# An Antibody Fv Against a Flavobacteriaceae Exonuclease Domain-Containing Protein

A loop phenylalanine, surrounded by antibody side chains, was the most distinctive residue of this site on an exonuclease domain-containing protein from Flavobacteriaceae. All structures and binding outcomes described here were computed, not measured.

Target sequence: MSNTFAAIDFETAKGHHICSVGIVTFKDGVIVDEFHALIQPPNNDYNWHNIQVHGITEDDTRFAPNFKSVYPEIKKRISGITTVAHNESFDRTVLLKP

Starting Fv: VH: EVQLVESGGGLVQPKGSLKLSCAASGFTFESYQMNWVRQAPGKGLEWVARIYKSRQNYVTYYADSVKDRFTISRDDSQSMLYLQMNNLKTEDTAMYYCVRPSWDYWGQGTSVTVSS VL: DIQMTQSPASLSASVGETVTITCRASGNDDDNLAWFQQKQGKSPQLLVYNTNKLSDGVPSRFSGSGSGTQYSLKINSLQPEDFGSYYCQHSWLDTLTFGGGTKLEIK

Computed backbone of the complex, before any changes:
């Protein structure tokens, strides 16, 4: 029984622009890896409503890497295993917009 | 006006412990992640630790040089940032600064000397 | 795992000259580098963030540039108040690394 999967959660600053990512990897029901990164969205631009939902602001991401830079770390952790998302429809859309 | 005031430095022996404090004022402290940065005498800057805010579950990150020996923490009700330093080494001798995330406001520093 | 190689380690220049300090990051292509100035006996001050954006109140004679792993800070028409130490800083995955520093002395 090779029961390995990753749980992934994104937060967005505005539209589909990601401002944080979390990935927890499970093997046989046990957490074996935890990954988190803040991400600077394009132009460090935020919608007020999104800030109220997750609390991440322009100041939090002013020095954070952009999505392009973080993507290899995300891909490395989800490639070849089952991935489960908090909001699967939304998270699939965000991943398809590299 | 934004102010960050470090305290709690001093002389301590190797393998000893010390707790640094940073008193914040002039801004909404609980809305900011916070950092510690140090500078050994005559040397460059070294990032030490970061703590995120309540909305990010106070998650912490450490430089490899201090991991498992130092603990960053905060008290939002008192607008205080802390650095608990255990198992101190001579290479931990430095001026310690607290810094908020826009990196435009640094404290004046508190000096830590680890010497036998 | 990010290494920052900053050069030169020290630099001596006259008022009115233009100087350039460089910083090379190992590994990552994120175009997100900051520059700090530290005058003798003072806390560091932010000059540049996001590679080329000046912090508030920083004179326009300062400029940052670069991409990928190569970054520069340029100071045009050097002034007496510009002497001190300069540090680059790179942020990666919630951690940070400073360069080794450049000490700028005015002749």
């Amino acid at each position: 029984m090779s029961n390995t999967f990753a749980a992934i959660d994104f937060e967005t600053a505005k539209g589909h622009h990601i401002c944080s990512v979390g990935i927890v990897t499970f093997k046989d029901g046990v957490i074996v890896d935890e990954f988190h990164a803040l991400i600077q969205p394009p132009n460090n631009d935020y919608n007020w409503h999104n800030i109220q939902v997750h609390g991440i602001t322009e100041d939090d991401t002013r020095f954070a890497p952009n999505f392009k830079s973080v993507y290899p770390e995300i891909k490395k952790r989800i490639s070849g295993i089952t991935t489960v998302a908090h909001n699967e429809s939304f998270d699939r859309t965000v991943l398809l917009k590299p | 006006e934004v102010q960050l005031v470090e305290s709690g430095g001093g002389l301590v022996q190797p393998k000893g412990s010390l707790k640094l404090s940073c008193a914040a004022s002039g801004f909404t402290f609980e809305s900011y992640q916070m950092n510690w940065v140090r500078q050994a005498p005559g040397k460059g800057l070294e990032w030490v630790a970061r703590i995120y805010k309540s909305r990010q579950n106070y998650v912490t990150y450490y430089a490899d040089s201090v991991k498992d020996r130092f603990t960053i923490s905060r008290d939002d009700s008192q607008s205080m940032l802390y650095l608990q330093m255990n198992n101190l080494k001579t290479e931990d001798t430095a001026m310690y600064y607290c810094v908020r995330p826009s990196w435009d406001y640094w404290g004046q520093g508190t000096s830590v000397t680890v010497s036998s | 795992d990010i290494q920052m190689t900053q050069s030169p380690a020290s630099l001596s220049a006259s008022v009115g000259e233009t100087v350039t300090i460089t910083c090379r990051a190992s590994g990552n292509d994120d175009d997100n580098l900051a520059w700090f100035q530290q005058k003798q006996g003072k806390s560091p001050q932010l000059l540049v963030y996001n590679t080329n954006k000046l912090s508030d109140g920083v004179p326009s004679r300062f400029s940052g540039s670069g991409s990928g792993t190569q970054y520069s800070l340029k100071i045009n028409s050097l002034q007496p108040e510009d002497f001190g130490s300069y540090y680059c800083q790179h942020s990666w995955l919630d951690t940070l690394t400073f360069g080794g520093g450049t000490k700028l002395e005015i002749k």

Binder residues carry the prefix H: (heavy chain) or L: (light chain) and are numbered sequentially along each chain; target residues have no prefix. That phenylalanine, Phe63, initially lay against H:Trp103, L:Asn32, L:Ala34, L:Leu46, L:Tyr49 and L:Gln89. Nearby, the heavy chain met Asp59 and Asp60, while CDR-L3 reached His36 and Ser69. Each mutant was made from, and compared with, the best design so far, the incumbent.

## 1. H:Lys53His

H:Lys53, in CDR-H2, formed a salt bridge with Asp60 and a hydrogen bond to the Gly55 backbone. Where histidine replaced it, predicted affinity was preserved. The imidazole packed against Asp60 and hydrogen-bonded to it, while H:Gln56 gained a bond to the His54 backbone. These contacts apparently offset the lost salt bridge, but the incumbent stayed.

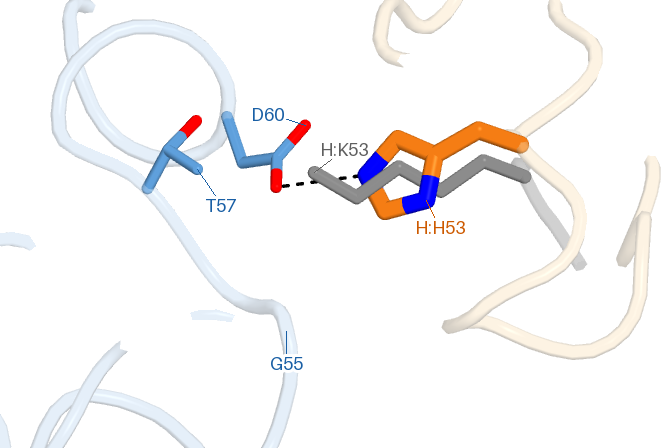
H:Lys53His beside Gly55, Thr57 and Asp60, with the old side chain gray, the new one orange and target residues blue. Each close-up shows one of several predicted models, with close polar atoms joined by dashes; a bond that most other predictions lack is treated as absent in the text.

## 2. H:Gln56Pro and L:Asp94Tyr

H:Gln56, in CDR-H2, grazed Ile56 and Asp60; L:Asp94, in CDR-L3, hydrogen-bonded to His36. For this mutant, computed affinity fell steeply relative to the incumbent. No reliable binding geometry emerged. Proline may have distorted its loop, or tyrosine crowded the His36 strand; their effects could not be separated.

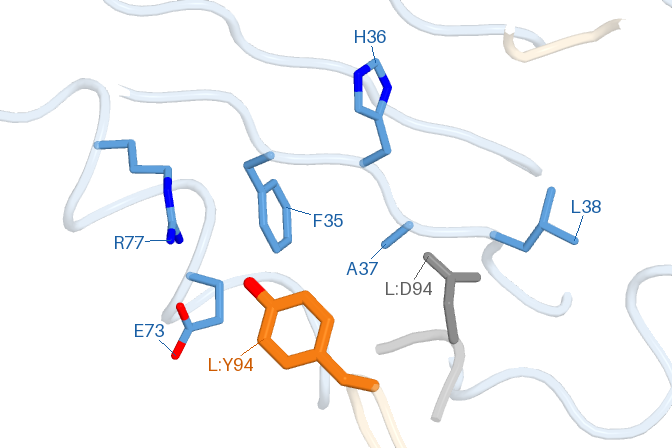
L:Asp94Tyr with Phe35, His36, Ala37, Leu38 and Glu73.

## 3. L:Asp29Ser and L:Tyr49Asn

The backbone of L:Asp29, in CDR-L1, hydrogen-bonded to Ser69, and the framework residue L:Tyr49 lay against Arg62 and Phe63. In this mutant, the modelled interaction was maintained, leaving the incumbent in place. Serine made no lasting contact, although neighboring L:Asp30 now met Ser69. Asparagine still touched Phe63, suggesting that an aromatic ring was dispensable there.

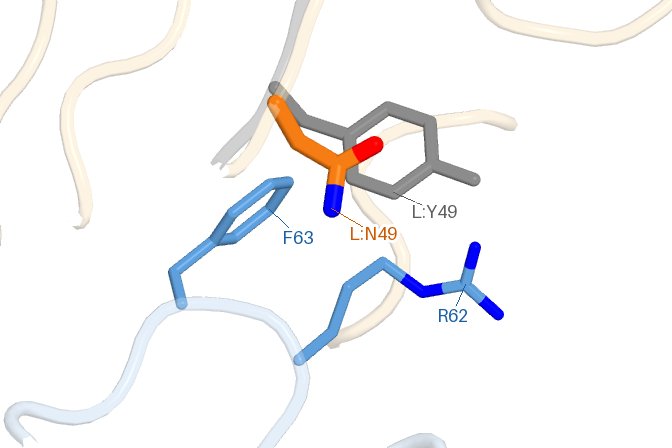
L:Tyr49Asn with Arg62 and Phe63.

## 4. H:Pro101Ile and L:Ala34Tyr

H:Pro101, in CDR-H3, brushed Asp59 and Phe63, while the methyl group of L:Ala34, in CDR-L1, rested against Phe63. I would call this pair a heavy loser for predicted binding. The complex could not be placed with confidence. Either larger side chain might have intruded on the space occupied by Phe63.

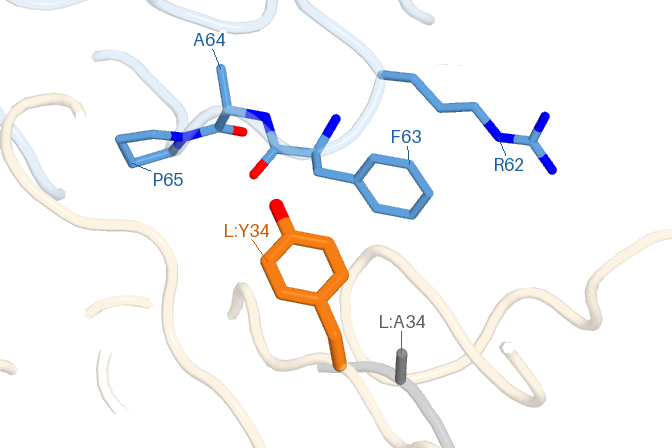
L:Ala34Tyr with Arg62, Phe63, Ala64 and Pro65.

## 5. H:Tyr32Leu, H:Pro101Tyr, L:Asn32Thr and L:Asp94Ser

H:Tyr32, in CDR-H1, packed against Asp59, which H:Pro101 also skimmed. L:Asn32, in CDR-L1, hydrogen-bonded to the backbone of Phe63 and Ala64, and L:Asp94 to His36. With all four mutations present, the binder's predicted hold loosened greatly. No dependable model resulted. Shortening two hydrogen-bonding side chains and adding bulk near Phe63 were both plausible causes.

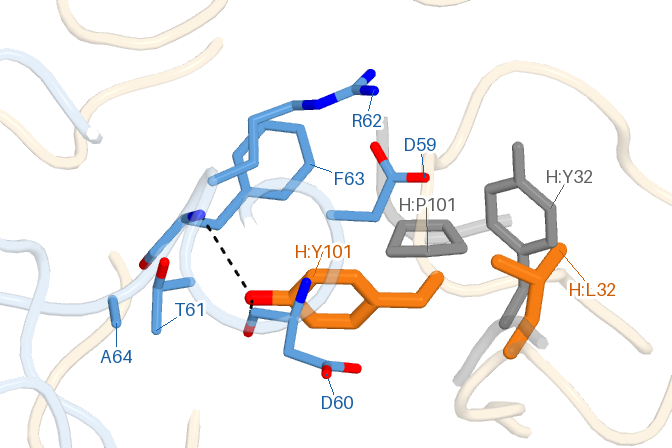
H:Pro101Tyr and H:Tyr32Leu beside the target segment from Asp59 to Ala64.

## 6. H:Lys53Asp and L:Trp92Ile

H:Lys53 paired with Asp60, and L:Trp92, in CDR-L3, covered Pro65, Ser69 and Val70. Where both were replaced, predicted affinity dropped sharply. The binding orientation became uncertain. Unlike lysine or histidine, aspartate would be expected to repel Asp60, although losing the broad indole surface could also have mattered.

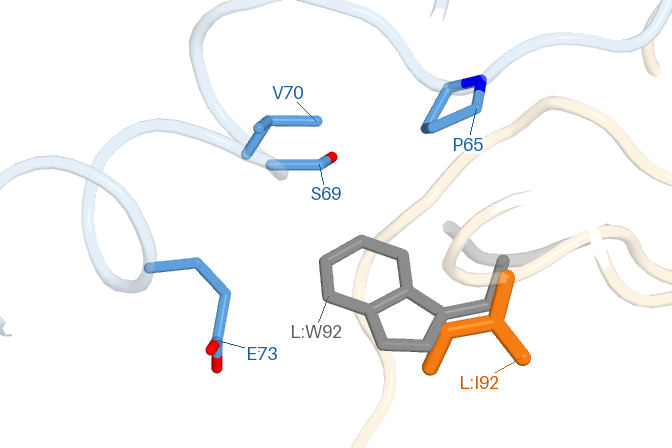
L:Trp92Ile laid onto the earlier design's pose, with Pro65, Ser69, Val70 and Glu73.

## 7. L:Asp94Asn

L:Asp94 hydrogen-bonded to His36, on a target strand. For the asparagine mutant, computed affinity rose, and it became the incumbent. The new residue bonded to the His36 backbone. An amide has nearly the shape of a carboxylate but can donate hydrogen bonds and costs less to desolvate, which probably suited the strand. The tyrosine and serine tried earlier lacked that shape, though neither was tested alone.

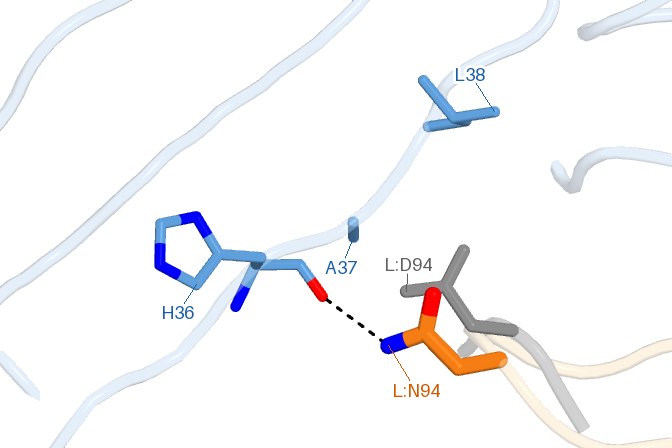
L:Asp94Asn with His36, Ala37 and Leu38.

## 8. L:Tyr49Glu and L:Ser91Thr

L:Tyr49 contacted Arg62 and Phe63, and L:Ser91, in CDR-L3, also lay against Phe63. In this mutant, the predicted interaction was essentially unchanged, and the incumbent remained. Glutamate formed a salt bridge with Arg62, and threonine bonded to the Phe63 backbone. However, H:Ser102 lost its packing against Arg62 and L:Asn50 its bond to that residue's backbone, perhaps cancelling the gains.

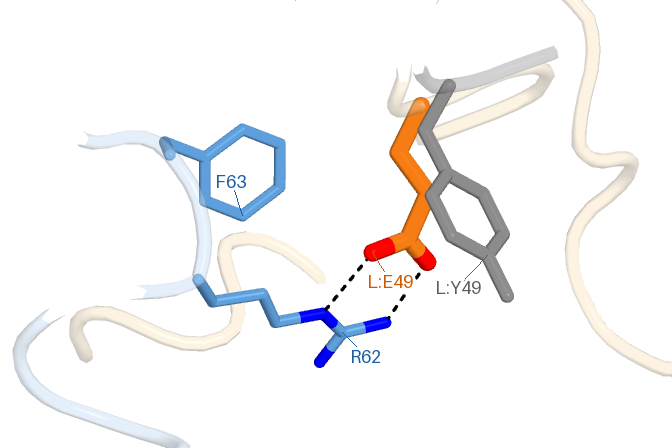
L:Tyr49Glu with Arg62 and Phe63.

## 9. L:Asp30Tyr

L:Asp30, in CDR-L1, rested against Pro65. I would call its replacement by tyrosine neutral for predicted binding, and it was not retained. The ring only grazed Ser69, so it probably buried little additional surface.

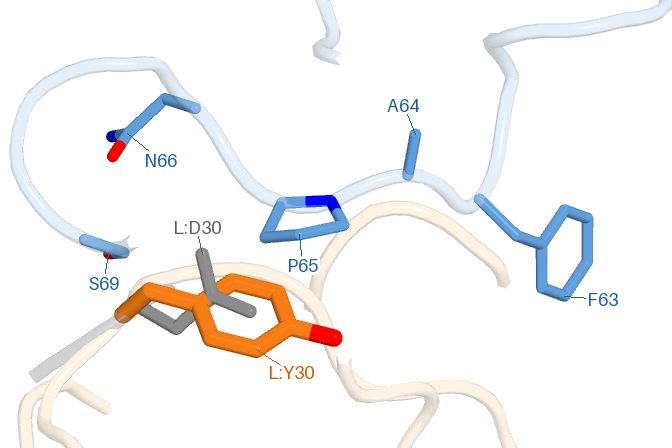
L:Asp30Tyr with Pro65, Asn66 and Ser69.

## 10. H:Asp104Glu and L:Tyr49Lys

H:Asp104, in CDR-H3, lightly touched Arg62, while L:Tyr49 packed against Arg62 and Phe63. With these mutations present, the modelled hold loosened. Glutamate found no consistent partner, and lysine put a positive charge close to Arg62. Since asparagine and glutamate had been tolerated at L:49, repulsion was the likelier explanation, though it was not isolated.

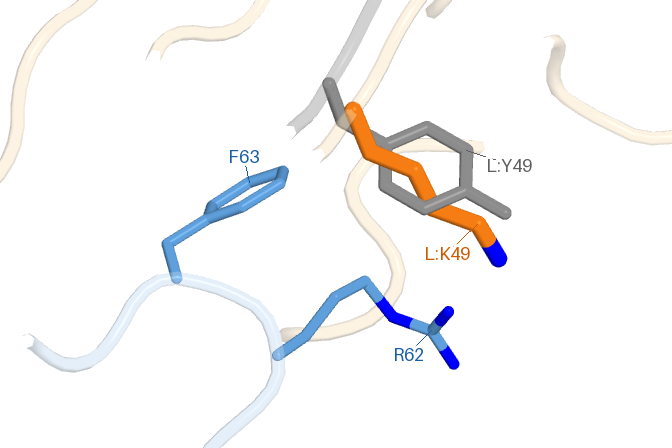
L:Tyr49Lys with Arg62 and Phe63.

## 11. H:Pro101Asn and L:Asp30Tyr

H:Pro101 sat at the margin of Asp59 and Phe63, and L:Asp30 against Pro65. Where both mutations were made, predicted affinity climbed, and both were carried forward. The new side chains made only glancing contacts, but H:Gln33 gained packing against Asp60 and H:Gln56 a hydrogen bond to it. Because L:Asp30Tyr alone had been neutral, the gain pointed to H:Pro101Asn, alone or in combination. Asparagine, smaller and more polar than the isoleucine and tyrosine tried earlier, may have let the heavy chain settle against Asp60.

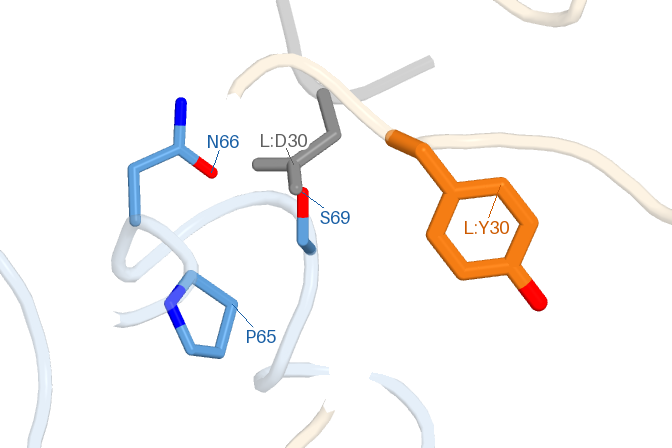
L:Asp30Tyr with Pro65, Asn66 and Ser69.

## 12. H:Tyr52Trp, H:Arg55Trp, L:Asp31Gly and L:Asn32Leu

In CDR-H2, H:Tyr52 packed against Leu38 and H:Arg55 bonded to the Val53 backbone. In CDR-L1, L:Asp31 brushed Asn66, while L:Asn32 bonded to the backbone from Arg62 to Ala64. For this mutant, computed affinity fell far below the incumbent's. Both tryptophans touched more target residues, but the backbone bonds from H:55 and L:32 vanished, and glycine made no stable contact. Added nonpolar surface apparently could not replace those hydrogen bonds.

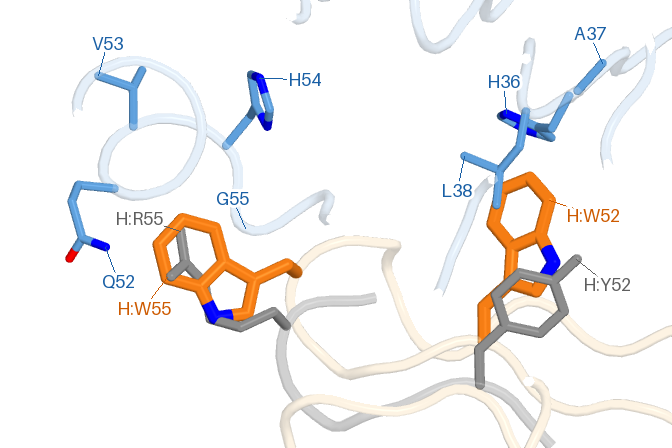
H:Arg55Trp and H:Tyr52Trp with His36, Leu38 and the segment from Gln52 to Gly55.

## 13. H:Trp103Val, L:Asp31Thr, L:Ala34Tyr and L:Tyr49Gln

H:Trp103, L:Ala34 and L:Tyr49 all bordered Phe63, and L:Asp31 lay at the edge of Asn66. In this mutant, the predicted interaction was severely weakened. Yet threonine hydrogen-bonded to Asn66, tyrosine to Gln40 and the Arg62 backbone, and glutamine to Arg62, while valine still touched Phe63. These contacts did not explain the loss. A poorer fit around Phe63 was possible, since L:Ala34Tyr had also appeared in mutant 4.

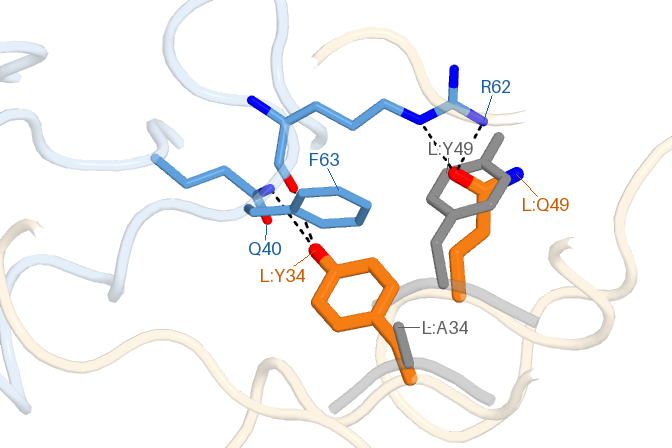
L:Ala34Tyr and L:Tyr49Gln with Gln40, Arg62 and Phe63.

## 14. H:Tyr32Arg, H:Gln33Ile, H:Gln56Leu and L:Trp92Tyr

H:Tyr32 hydrogen-bonded to Asp59, H:Gln33 and H:Gln56 bonded to Asp60, and L:Trp92 covered Pro65 and Ser69. I would call this set a winner for predicted binding, and it became the incumbent. Arginine formed a salt bridge with Asp59, isoleucine packed against Asp60, leucine met Leu38 and Ile56, and tyrosine bonded to Glu73. Better matching of charge and hydrophobicity plausibly outweighed lost bonds to Asp60 and Arg62, but no single mutation could be credited.

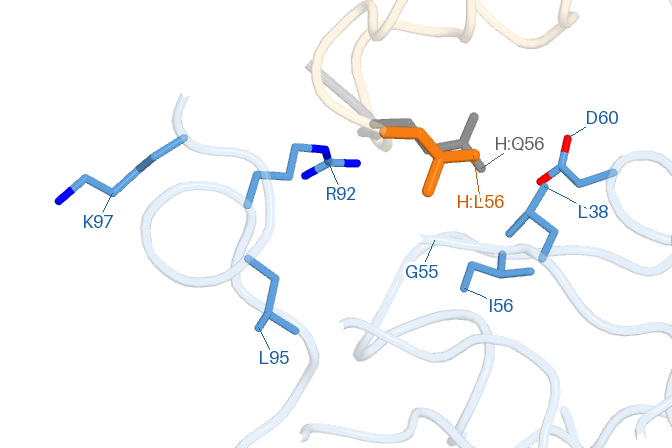
H:Gln56Leu with Leu38, Gly55, Ile56 and Asp60.

## 15. H:Ser102Thr and L:Ser91Val

H:Ser102, in CDR-H3, only skimmed Asp59, Arg62 and Phe63, and L:Ser91 now scarcely reached Phe63. With both mutations present, the predicted hold tightened, and both were kept. Threonine packed against Asp59 and Arg62, valine met Phe63, and H:Asn101 gained hydrogen bonds to Asp60 and the Asp59 backbone. The branched side chains probably filled small gaps, although threonine at L:91 had brought no net gain in mutant 8.

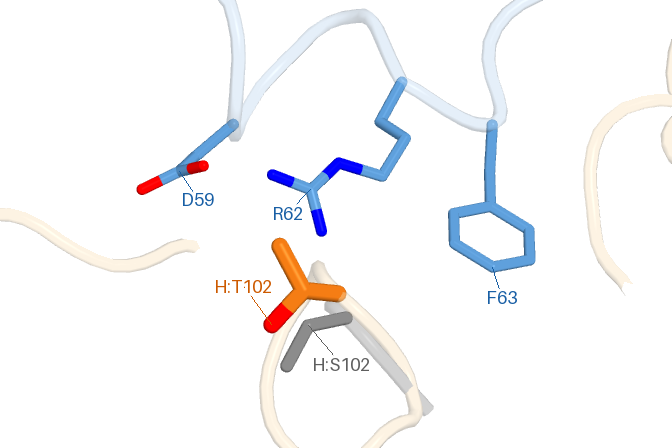
H:Ser102Thr with Asp59, Arg62 and Phe63.

## What the target wants from a binder

Mutant 15 was the best design, with a confidently modelled interface and far stronger predicted binding than the start. It combined the mutations of mutants 7, 11, 14 and 15.

Final Fv: VH: EVQLVESGGGLVQPKGSLKLSCAASGFTFESRIMNWVRQAPGKGLEWVARIYKSRLNYVTYYADSVKDRFTISRDDSQSMLYLQMNNLKTEDTAMYYCVRNTWDYWGQGTSVTVSS VL: DIQMTQSPASLSASVGETVTITCRASGNDYDNLAWFQQKQGKSPQLLVYNTNKLSDGVPSRFSGSGSGTQYSLKINSLQPEDFGSYYCQHVYLNTLTFGGGTKLEIK

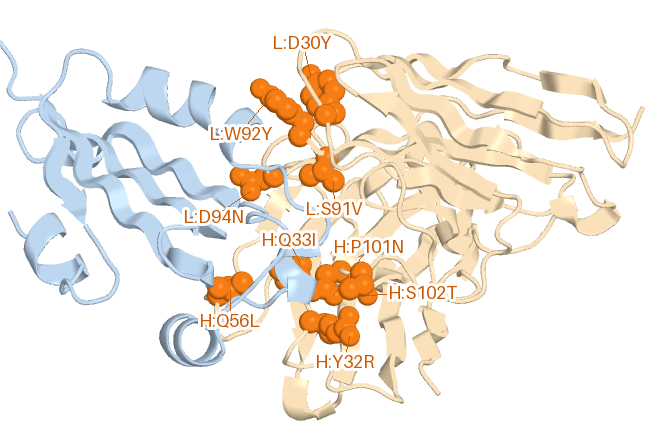
The final complex, with the target pale blue, the binder pale orange and side chains differing from the start as orange spheres.

The predictions favored enclosing Phe63 with large side chains at H:103 and L:46 and compact ones at L:34 and L:91. Around Asp59 and Asp60, they favored positive charge at H:32, lysine or histidine at H:53, asparagine at H:101 and threonine at H:102, with aliphatic residues at H:33 and H:56. The target's backbone was best served by hydrogen-bond donors: H:Arg55 at Gln52 and Val53, L:Asn32 at Ala64, and L:Asn94 at His36.

The predictions disfavored like charges facing Asp60 or Arg62, bulk at L:34 or H:101, and exchanging backbone hydrogen bonds for nonpolar contact. Those cautions came from combined mutations, so each remained an inference.